Sequence changes in a minibinder against the cell division protein ZapA

The target was ZapA, a bacterial cell division protein from Pseudomonadota that is known to associate with FtsZ; the chain used may be one domain of it. All structures and outcomes described here were computed, not measured, so every statement about binding is a prediction.

Target sequence: MKVLDFSILDRKYQISCPDSEEEILKACVALVDSRMKTLKSQGKLHSTEKIAIMVALTLAKDFLMVGGANKQDNLEKISEISTKIEKALAPQDDLF

The binder was an 85-residue helical minibinder.

Starting design: SSSSSSLSLEVLKPAAQLLIALAKDNDIDAQKFAEKIRKIFEIVEEFENFEEKSDEEKEEIYEKFMEILDFDEDDKEVLREALEQ

Folding the sequences together gives this model.
Amino acid sequence: MKVLDFSILDRKYQISCPDSEEEILKACVALVDSRMKTLKSQGKLHSTEKIAIMVALTLAKDFLMVGGANKQDNLEKISEISTKIEKALAPQDDLF
Amino acid sequence: SSSSSSLSLEVLKPAAQLLIALAKDNDIDAQKFAEKIRKIFEIVEEFENFEEKSDEEKEEIYEKFMEILDFDEDDKEVLREALEQ
């Protein structure tokens, strides 16, 4: 397990992750921050919640569209992630 | 077997977890926020061939997302641009 320090919209956060997932998480942070900054700069969304939700939407859409011939597999993976988010709704451990 | 074809898929899960962690630090109700993400992921397939859908089908999809996202009419243009790209 490794603790990563990062910034999104110039606010600092810490997330623990398995060592094997460090580079993926760093890429994810950069992607999420870039998309959130772009949406914020357009001036059409005024809450961090709405901006963050739109980032989640656009990532899911891109994930589905990348699939091509693998769309069924992509839909199954998205459904699996949806189920794991349900775990985050329970009062328990960190998401990682 | 092969592990190379799924690398882009590995970003979506940690991105969702990151956004939920961000919600916790911003005084957003993390349970409701995570539920919104979950619902978005469950209906994301409606983006498929979106431009080929009837006007009525498109409007129903917009309304589903507007309700999930808790967006108002000013926000709808942002949603439309995201779905039509």

The target site was mostly helical and largely nonpolar. One part comprised target residues I24, C28, V29, V32 and M36, a second A52, I53, A56, L57 and A60, and a third I78, I81, I85 and L89. Strand residues F6, I8 and Y13 extended this surface. Charge lay around it, with target R11, K44, K50, K61 and K71 positive and E49 and E86 negative. In the starting model, binder helices 1 and 2 supplied most of the nonpolar contacts, while helix 4 placed acidic residues near target K44 and K50. Each candidate below was compared with the parent sequence, meaning the best design at that point.

1. The first candidate carried L18I/D75N/E77R, and its predicted binding was unchanged, so the parent sequence was kept. In helix 1, L18 had packed against target F6, I8, I15, C28, V29 and V32; I18 exchanged V32 for L25. In helix 4, D75 had formed a salt bridge with target K50, which N75 replaced with a hydrogen bond. E77 lost its salt bridge with target K44 when it became arginine, presumably because two positive charges repel. That loss brought no predicted penalty in this combination.

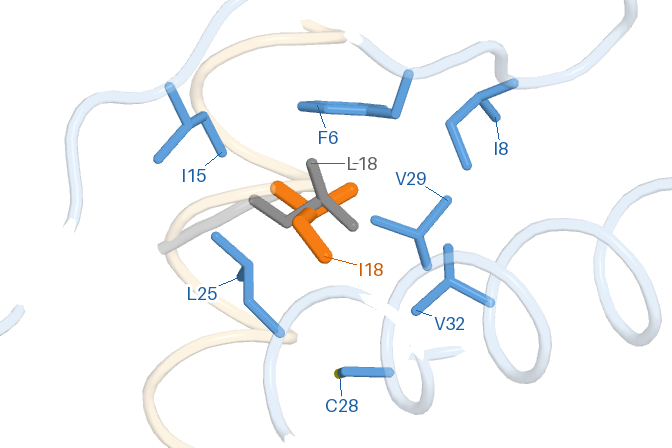
Close-up of L18I, with the old side chain in gray, the new one in orange and target residues F6, I8, I15, L25, C28, V29 and V32 in blue. These views use one predicted model apiece and draw its polar contacts as dashes; some don't hold up in repeat predictions, and the text doesn't count them.

2. E48K/F71W altered two loop positions and ranked level with the parent sequence, which was retained. E48 had rested against target K71, whereas K48 formed a hydrogen bond to target Q72. F71 had contacted target L45, K50 and M54; W71 gave up L45 and reached I53. The tryptophan probably succeeded in holding its place because it is also a large aromatic residue.

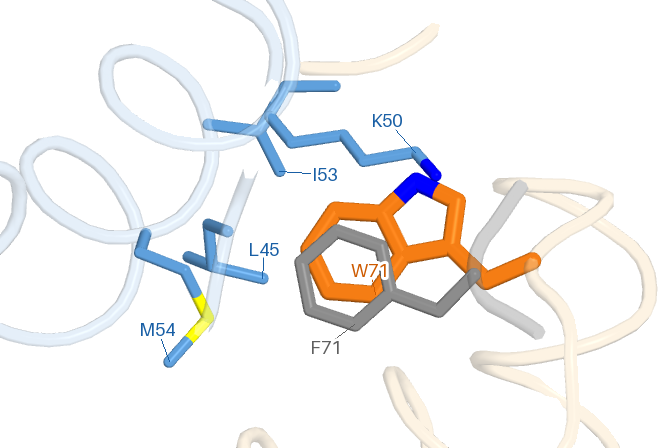
Close-up of F71W beside target residues L45, K50, I53 and M54.

3. I37L/E48M was likewise predicted to leave affinity unchanged, and it was not carried forward. I37, in helix 2, had packed against target A56 and I85, but L37 made only slight contact with either. At loop position 48, methionine kept the contact with target K71 and added L64 and L75, as might be expected of a flexible nonpolar side chain. These contacts shifted in opposite directions, and the two mutations were not separated.

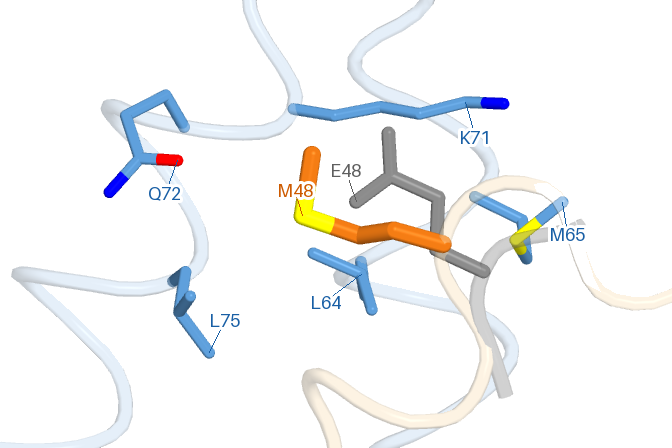
Close-up of E48M with target residues L64, M65, K71, Q72 and L75.

4. For V11L/L79M, no predicted gain or loss was seen, and the parent sequence stood. In helix 1, V11 had touched only target C28; the longer L11 also met I24 and F63. In helix 4, M79 kept the contact of L79 with target M54 and added L57. Elsewhere, binder L12, L19 and I40 each lost a contact, with target A60, V32 and I53 respectively, which may have offset the additions.

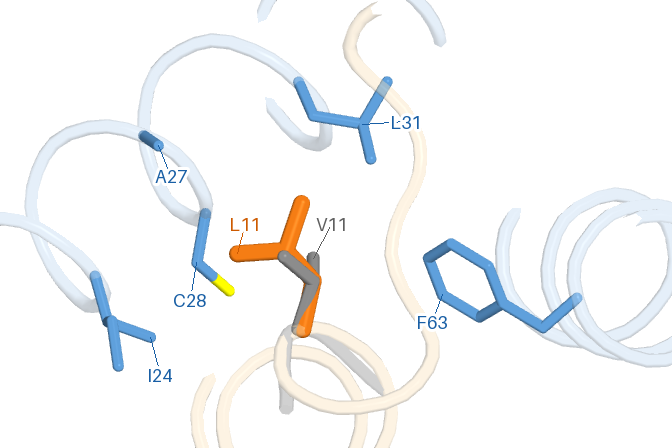
Close-up of V11L near target residues I24, A27, C28, L31 and F63.

5. L18F/I20F placed two aromatic rings in helix 1 and ranked lower, so it was set aside. F18 no longer contacted target F6, C28 or V32, although it gained Y13. F20 packed against target I85 and L89, where I20 had made little contact. A plausible inference is that the bulkier ring at position 18 suited this nonpolar surface less well than leucine, but the I20F mutation could also have contributed.

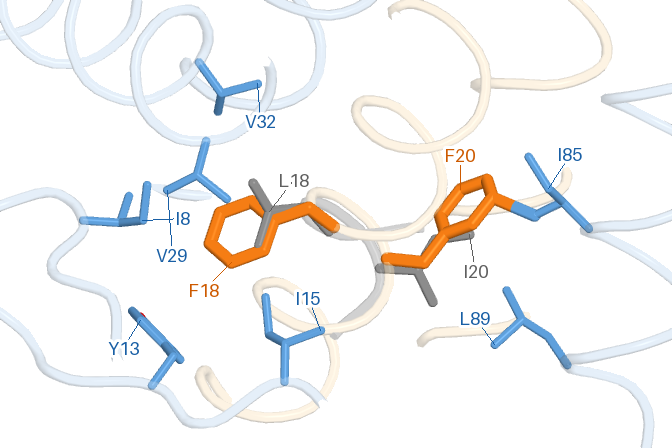
Close-up of L18F/I20F with target residues I8, Y13, I15, V29, V32, I85 and L89.

6. Q31N/F47V shortened two side chains in helix 2. This candidate ranked higher and became the new parent sequence. N31 made only a slight contact with target L89, against which Q31 had packed. V47 kept the contact of F47 with target K61 but lost L57, while neighboring binder V44 gained K61. On balance the listed contacts do not explain the predicted gain, nor do they show which mutation produced it.

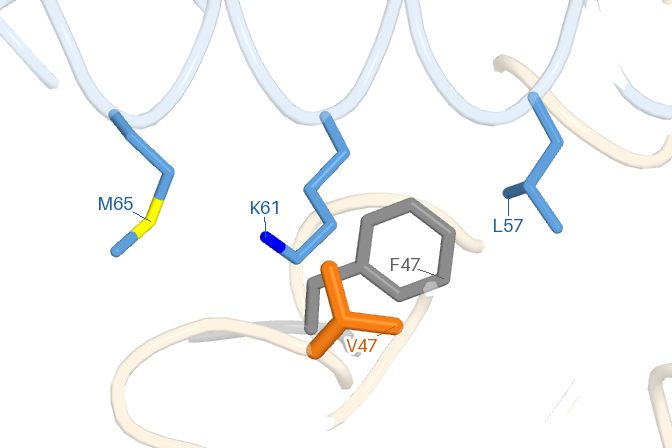
Close-up of F47V with target residues L57, K61 and M65.

7. F33D/I40Q replaced two nonpolar residues in helix 2 and was predicted to reduce affinity severely; it was rejected. In the parent sequence, F33 had packed against target E49, A52 and I53, and I40 against I53 and L57. The model could not place the altered binder dependably, so its new contacts cannot be interpreted. Putting a charge and a polar amide against a nonpolar surface is the likely reason, though the share of each mutation is unknown.

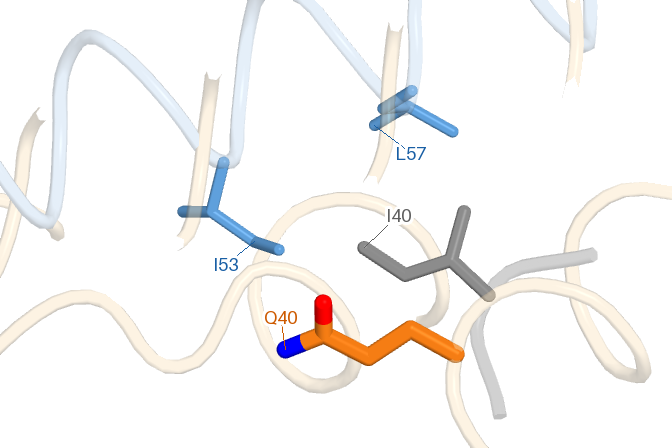
Close-up of I40Q laid onto the earlier design's pose, with target residues I53 and L57.

8. S2A/E10N/E48K ranked lower, and the parent sequence was retained. Position 2, in the N-terminal loop, had no steady target contact before or after. In helix 1, N10 made less contact with target I24 than E10 had. K48 still touched target K71 but lost the salt bridge that E48 had formed there, as expected when like charges meet. However, E48K had been neutral alongside F71W, so it cannot be assigned the predicted loss.

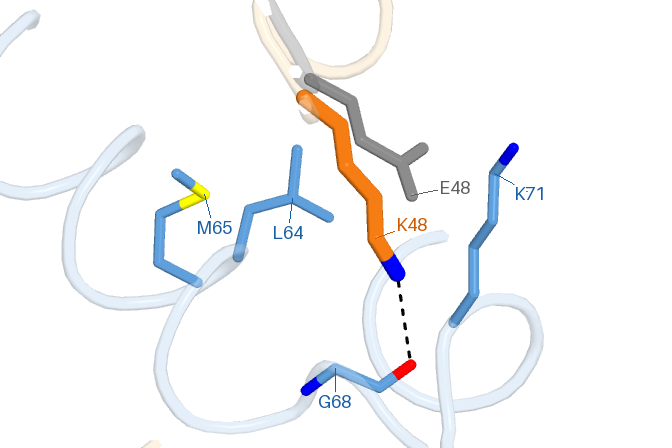
Close-up of E48K with target residues L64, M65, G68 and K71.

9. With L7I/L18F, predicted binding was reduced, and the candidate was dropped. I7, in the N-terminal loop, gained contacts with target L31 and D62 where L7 had held none steadily. F18 gained target I15, lost V32 and kept F6, I8, C28 and V29. The contacts therefore do not account for the result. The larger ring at position 18 remains a possible cause, since L18F also accompanied the earlier loss.

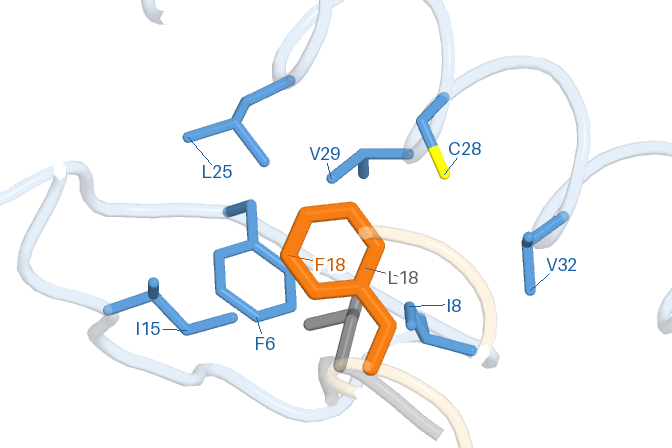
Close-up of L18F with target residues F6, I8, I15, L25, C28, V29 and V32.

10. L7A/A34S/E81P suffered a large predicted loss and was not adopted. A7 had no steady target contact, as was true of L7. In helix 2, A34 had packed against target L89, while S34 only grazed I85. In helix 4, P81 lost the salt bridge that E81 had made with target K44. Proline also tends to disrupt helices, which may have contributed, but the three mutations were never separated.

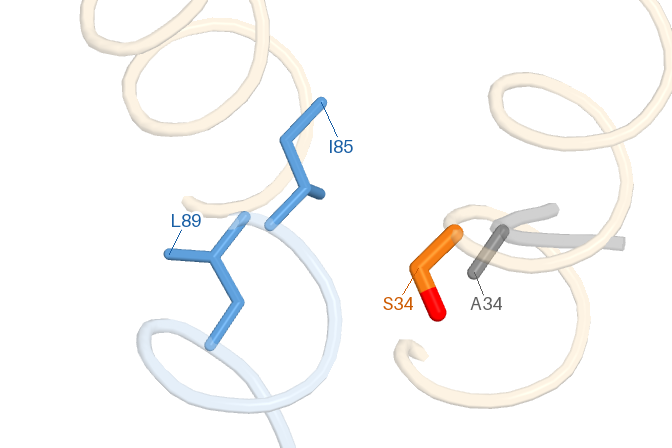
Close-up of A34S near target residues I85 and L89.

11. L9A/L22I, both in helix 1, gave a predicted gain and was taken as the new parent sequence. A9 kept the contacts of L9 with target F63 and K77, and I22 kept those of L22 with I8, Y13 and M36. The differences appeared elsewhere: binder L7 now packed against target L59 and F63, and the backbone of D25 formed a hydrogen bond to R11. The smaller alanine may have left more room near F63, although this remains an inference.

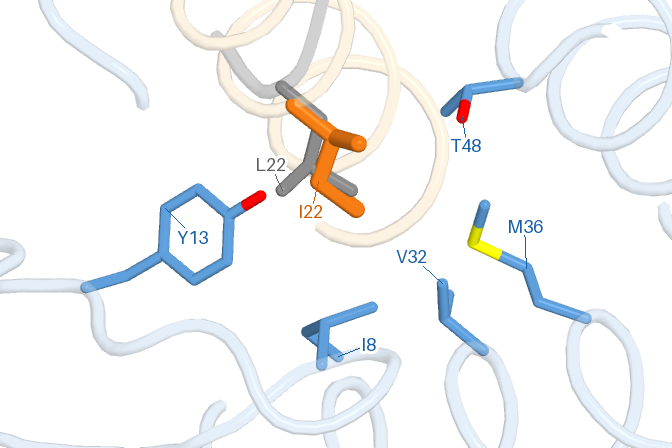
Close-up of L22I with target residues I8, Y13, V32, M36 and T48.

12. A16M/D25G/R38Q ranked higher again and replaced the parent sequence. In helix 1, A16 had touched only target I85, whereas M16 also packed against A56 and L59. G25 kept the backbone hydrogen bond to target R11 but lost the salt bridge of D25. In helix 2, Q38 gave up the salt bridge of R38 with target E86, and its side chain bonded to the backbone of S82. The added nonpolar contact of methionine may have outweighed the two lost salt bridges, but no mutation was tested alone.

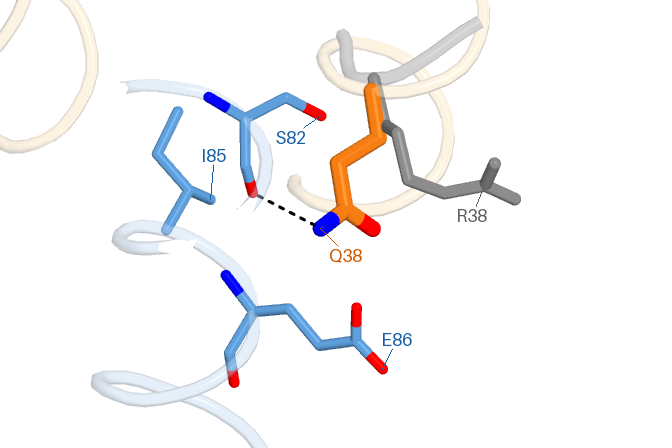
Close-up of R38Q with target residues S82, I85 and E86.

13. L7V/A15S left predicted binding unchanged, and the parent sequence was kept. V7 retained the contacts of L7 with target D62 and F63 but lost L59. In helix 1, A15 had packed against target C28, while S15 made only faint contact there. Binder Q17 meanwhile gained a side-chain hydrogen bond to the backbone of target L95 and packed against F96. These small gains and losses may have balanced.

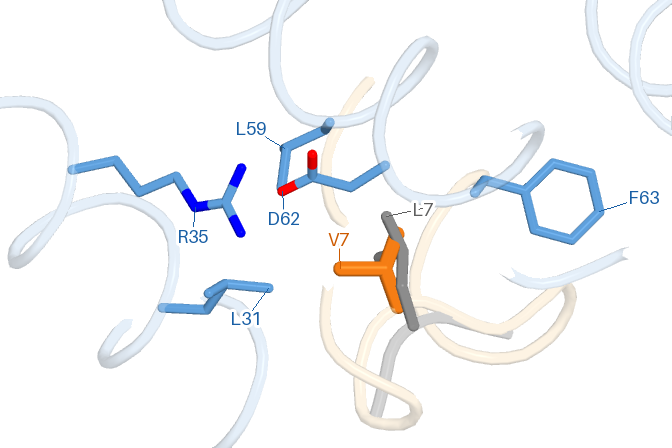
Close-up of L7V with target residues L31, R35, L59, D62 and F63.

14. A9R/F33Q/F65P was expected to reduce affinity greatly and was discarded. R9 kept target F63 but lost K77, consistent with repulsion between positive charges. Q33 lost target A52, and P65, in helix 3, barely reached L57, against which F65 had packed. The whole binder also shifted on the target, and binder L12 and K13 lost contact with I81. Because three positions changed together, the damage cannot be divided among them.

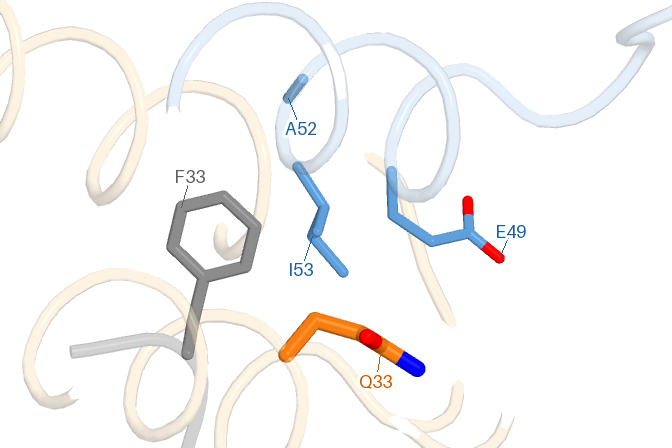
Close-up of F33Q with target residues E49, A52 and I53.

15. P14L/I20V, in helix 1, ranked about equal to the parent sequence, which remained in place. L14 kept the contact of P14 with target C28 and added I24. V20 packed against target L89 just as I20 had. Both replacements were nonpolar, which probably explains why the surface accepted them, yet the extra contact brought no predicted gain.

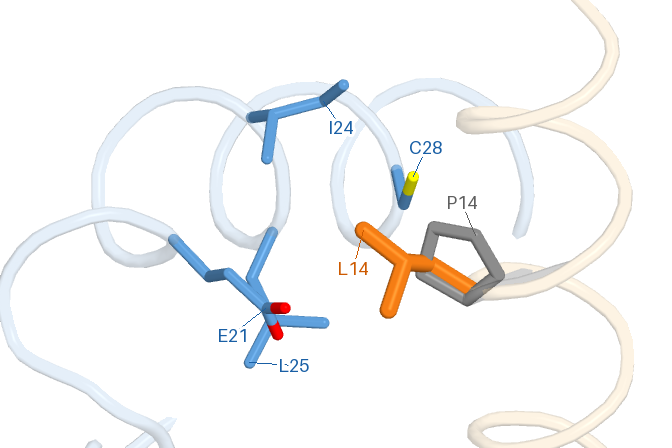
Close-up of P14L with target residues E21, I24, L25 and C28.

16. L7V/E42D produced no predicted change and was not carried forward. V7 held all three contacts of L7, with target L59, D62 and F63. Position 42, in helix 2, had no steady target contact with either acid. The only other difference was the loss of binder I37 from target A56. Both mutations preserved the character of the side chain, in keeping with the neutral result.

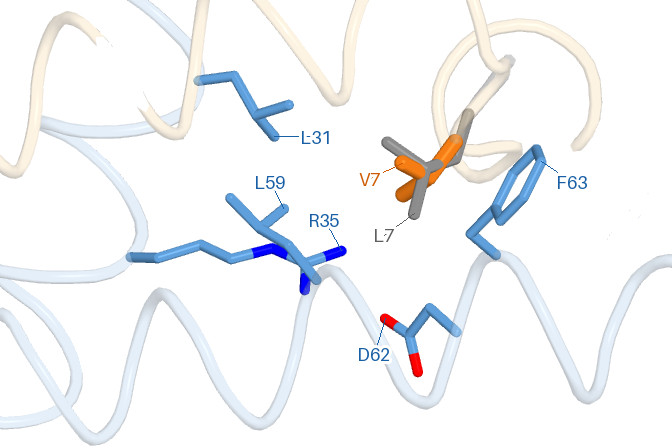
Close-up of L7V with target residues L31, R35, L59, D62 and F63.

17. Adding a helix 1 mutation to that pair, L7V/Q17R/E42D was also predicted to bind no better and no worse, and the parent sequence stayed. Q17 had barely met target A88; R17 packed against I15 and A88, and its side chain formed a hydrogen bond to the backbone of S16. Binder A9 lost target K77, and I37 lost A56. The new polar contact therefore earned no visible advantage.

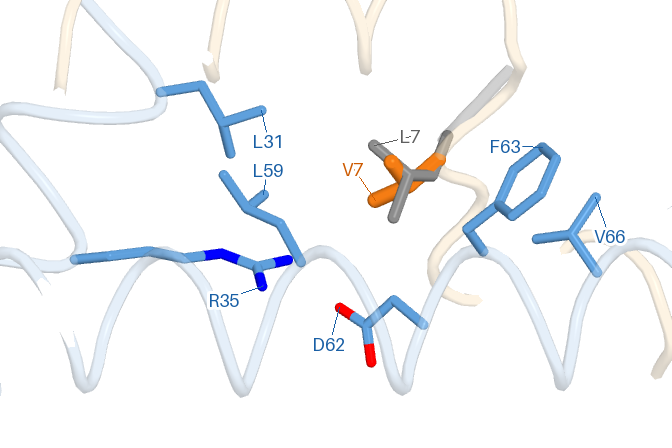
Close-up of L7V with target residues L31, R35, L59, D62, F63 and V66.

18. N26E/N31E/E42D ranked lower, and the parent sequence was retained. In helix 1, E26 kept the hydrogen bond of N26 to target Y13 and formed a salt bridge with R11, but lost T48. In helix 2, E31 packed against target L89, which N31 had scarcely touched. Placing a charge against that leucine may have been unfavorable. E42D had been neutral in two other combinations, so suspicion falls on N26E, N31E or both.

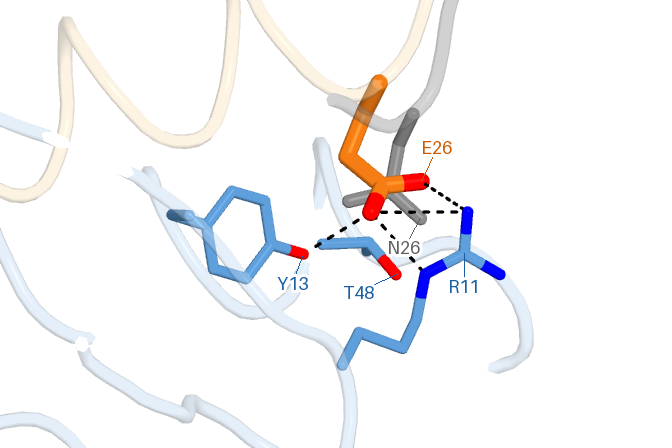
Close-up of N26E with target residues R11, Y13 and T48.

The best design overall was the parent sequence established with A16M/D25G/R38Q. It differed from the start by L9A/A16M/L22I/D25G/Q31N/R38Q/F47V, and ranked far higher in predicted binding.

Final design: SSSSSSLSAEVLKPAMQLLIAIAKGNDIDANKFAEKIQKIFEIVEEVENFEEKSDEEKEEIYEKFMEILDFDEDDKEVLREALEQ

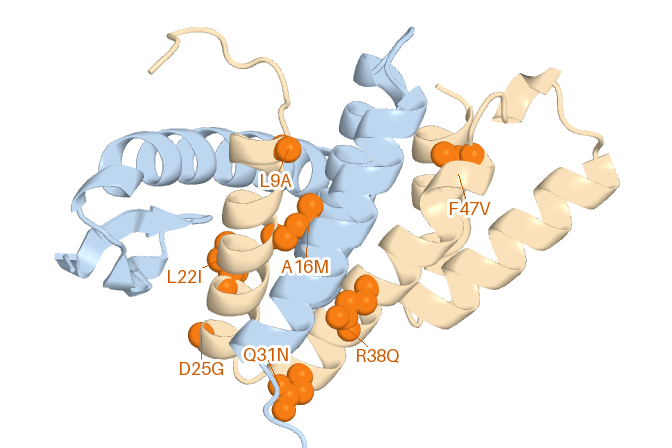
The whole final complex, with the target in pale blue, the binder in pale orange and the side chains that differ from the start as orange spheres.

What this target wants from a binder

The predictions favored a nonpolar core built from binder helices 1 and 2. L12, M16, L18, L19 and I22 served it from helix 1, and F33, I37, I40 and F41 from helix 2. At position 18, leucine and isoleucine ranked alike, whereas phenylalanine appeared only in candidates that ranked lower. Positions 33 and 40 should stay nonpolar: polar or charged replacements there accompanied large predicted losses, always alongside other mutations. Position 9 suited a small alanine, and arginine there was part of a poor candidate.

Size mattered less at the edges. Valine matched leucine at position 7, position 14 accepted proline or leucine, and position 20 accepted isoleucine or valine. Position 48 tolerated methionine, while lysine gave mixed results.

Polar contacts seemed to help only in the right places. The final model kept K36 paired with target E49, D75 with K50, E81 with K44, and N26 bonded to R11 and Y13. Still, some salt bridges were lost without penalty, and a new one at position 26 came with a lower ranking. The predictions therefore advise against adding charge for its own sake, against polar groups facing the nonpolar core, and, more tentatively, against proline at positions 65 and 81.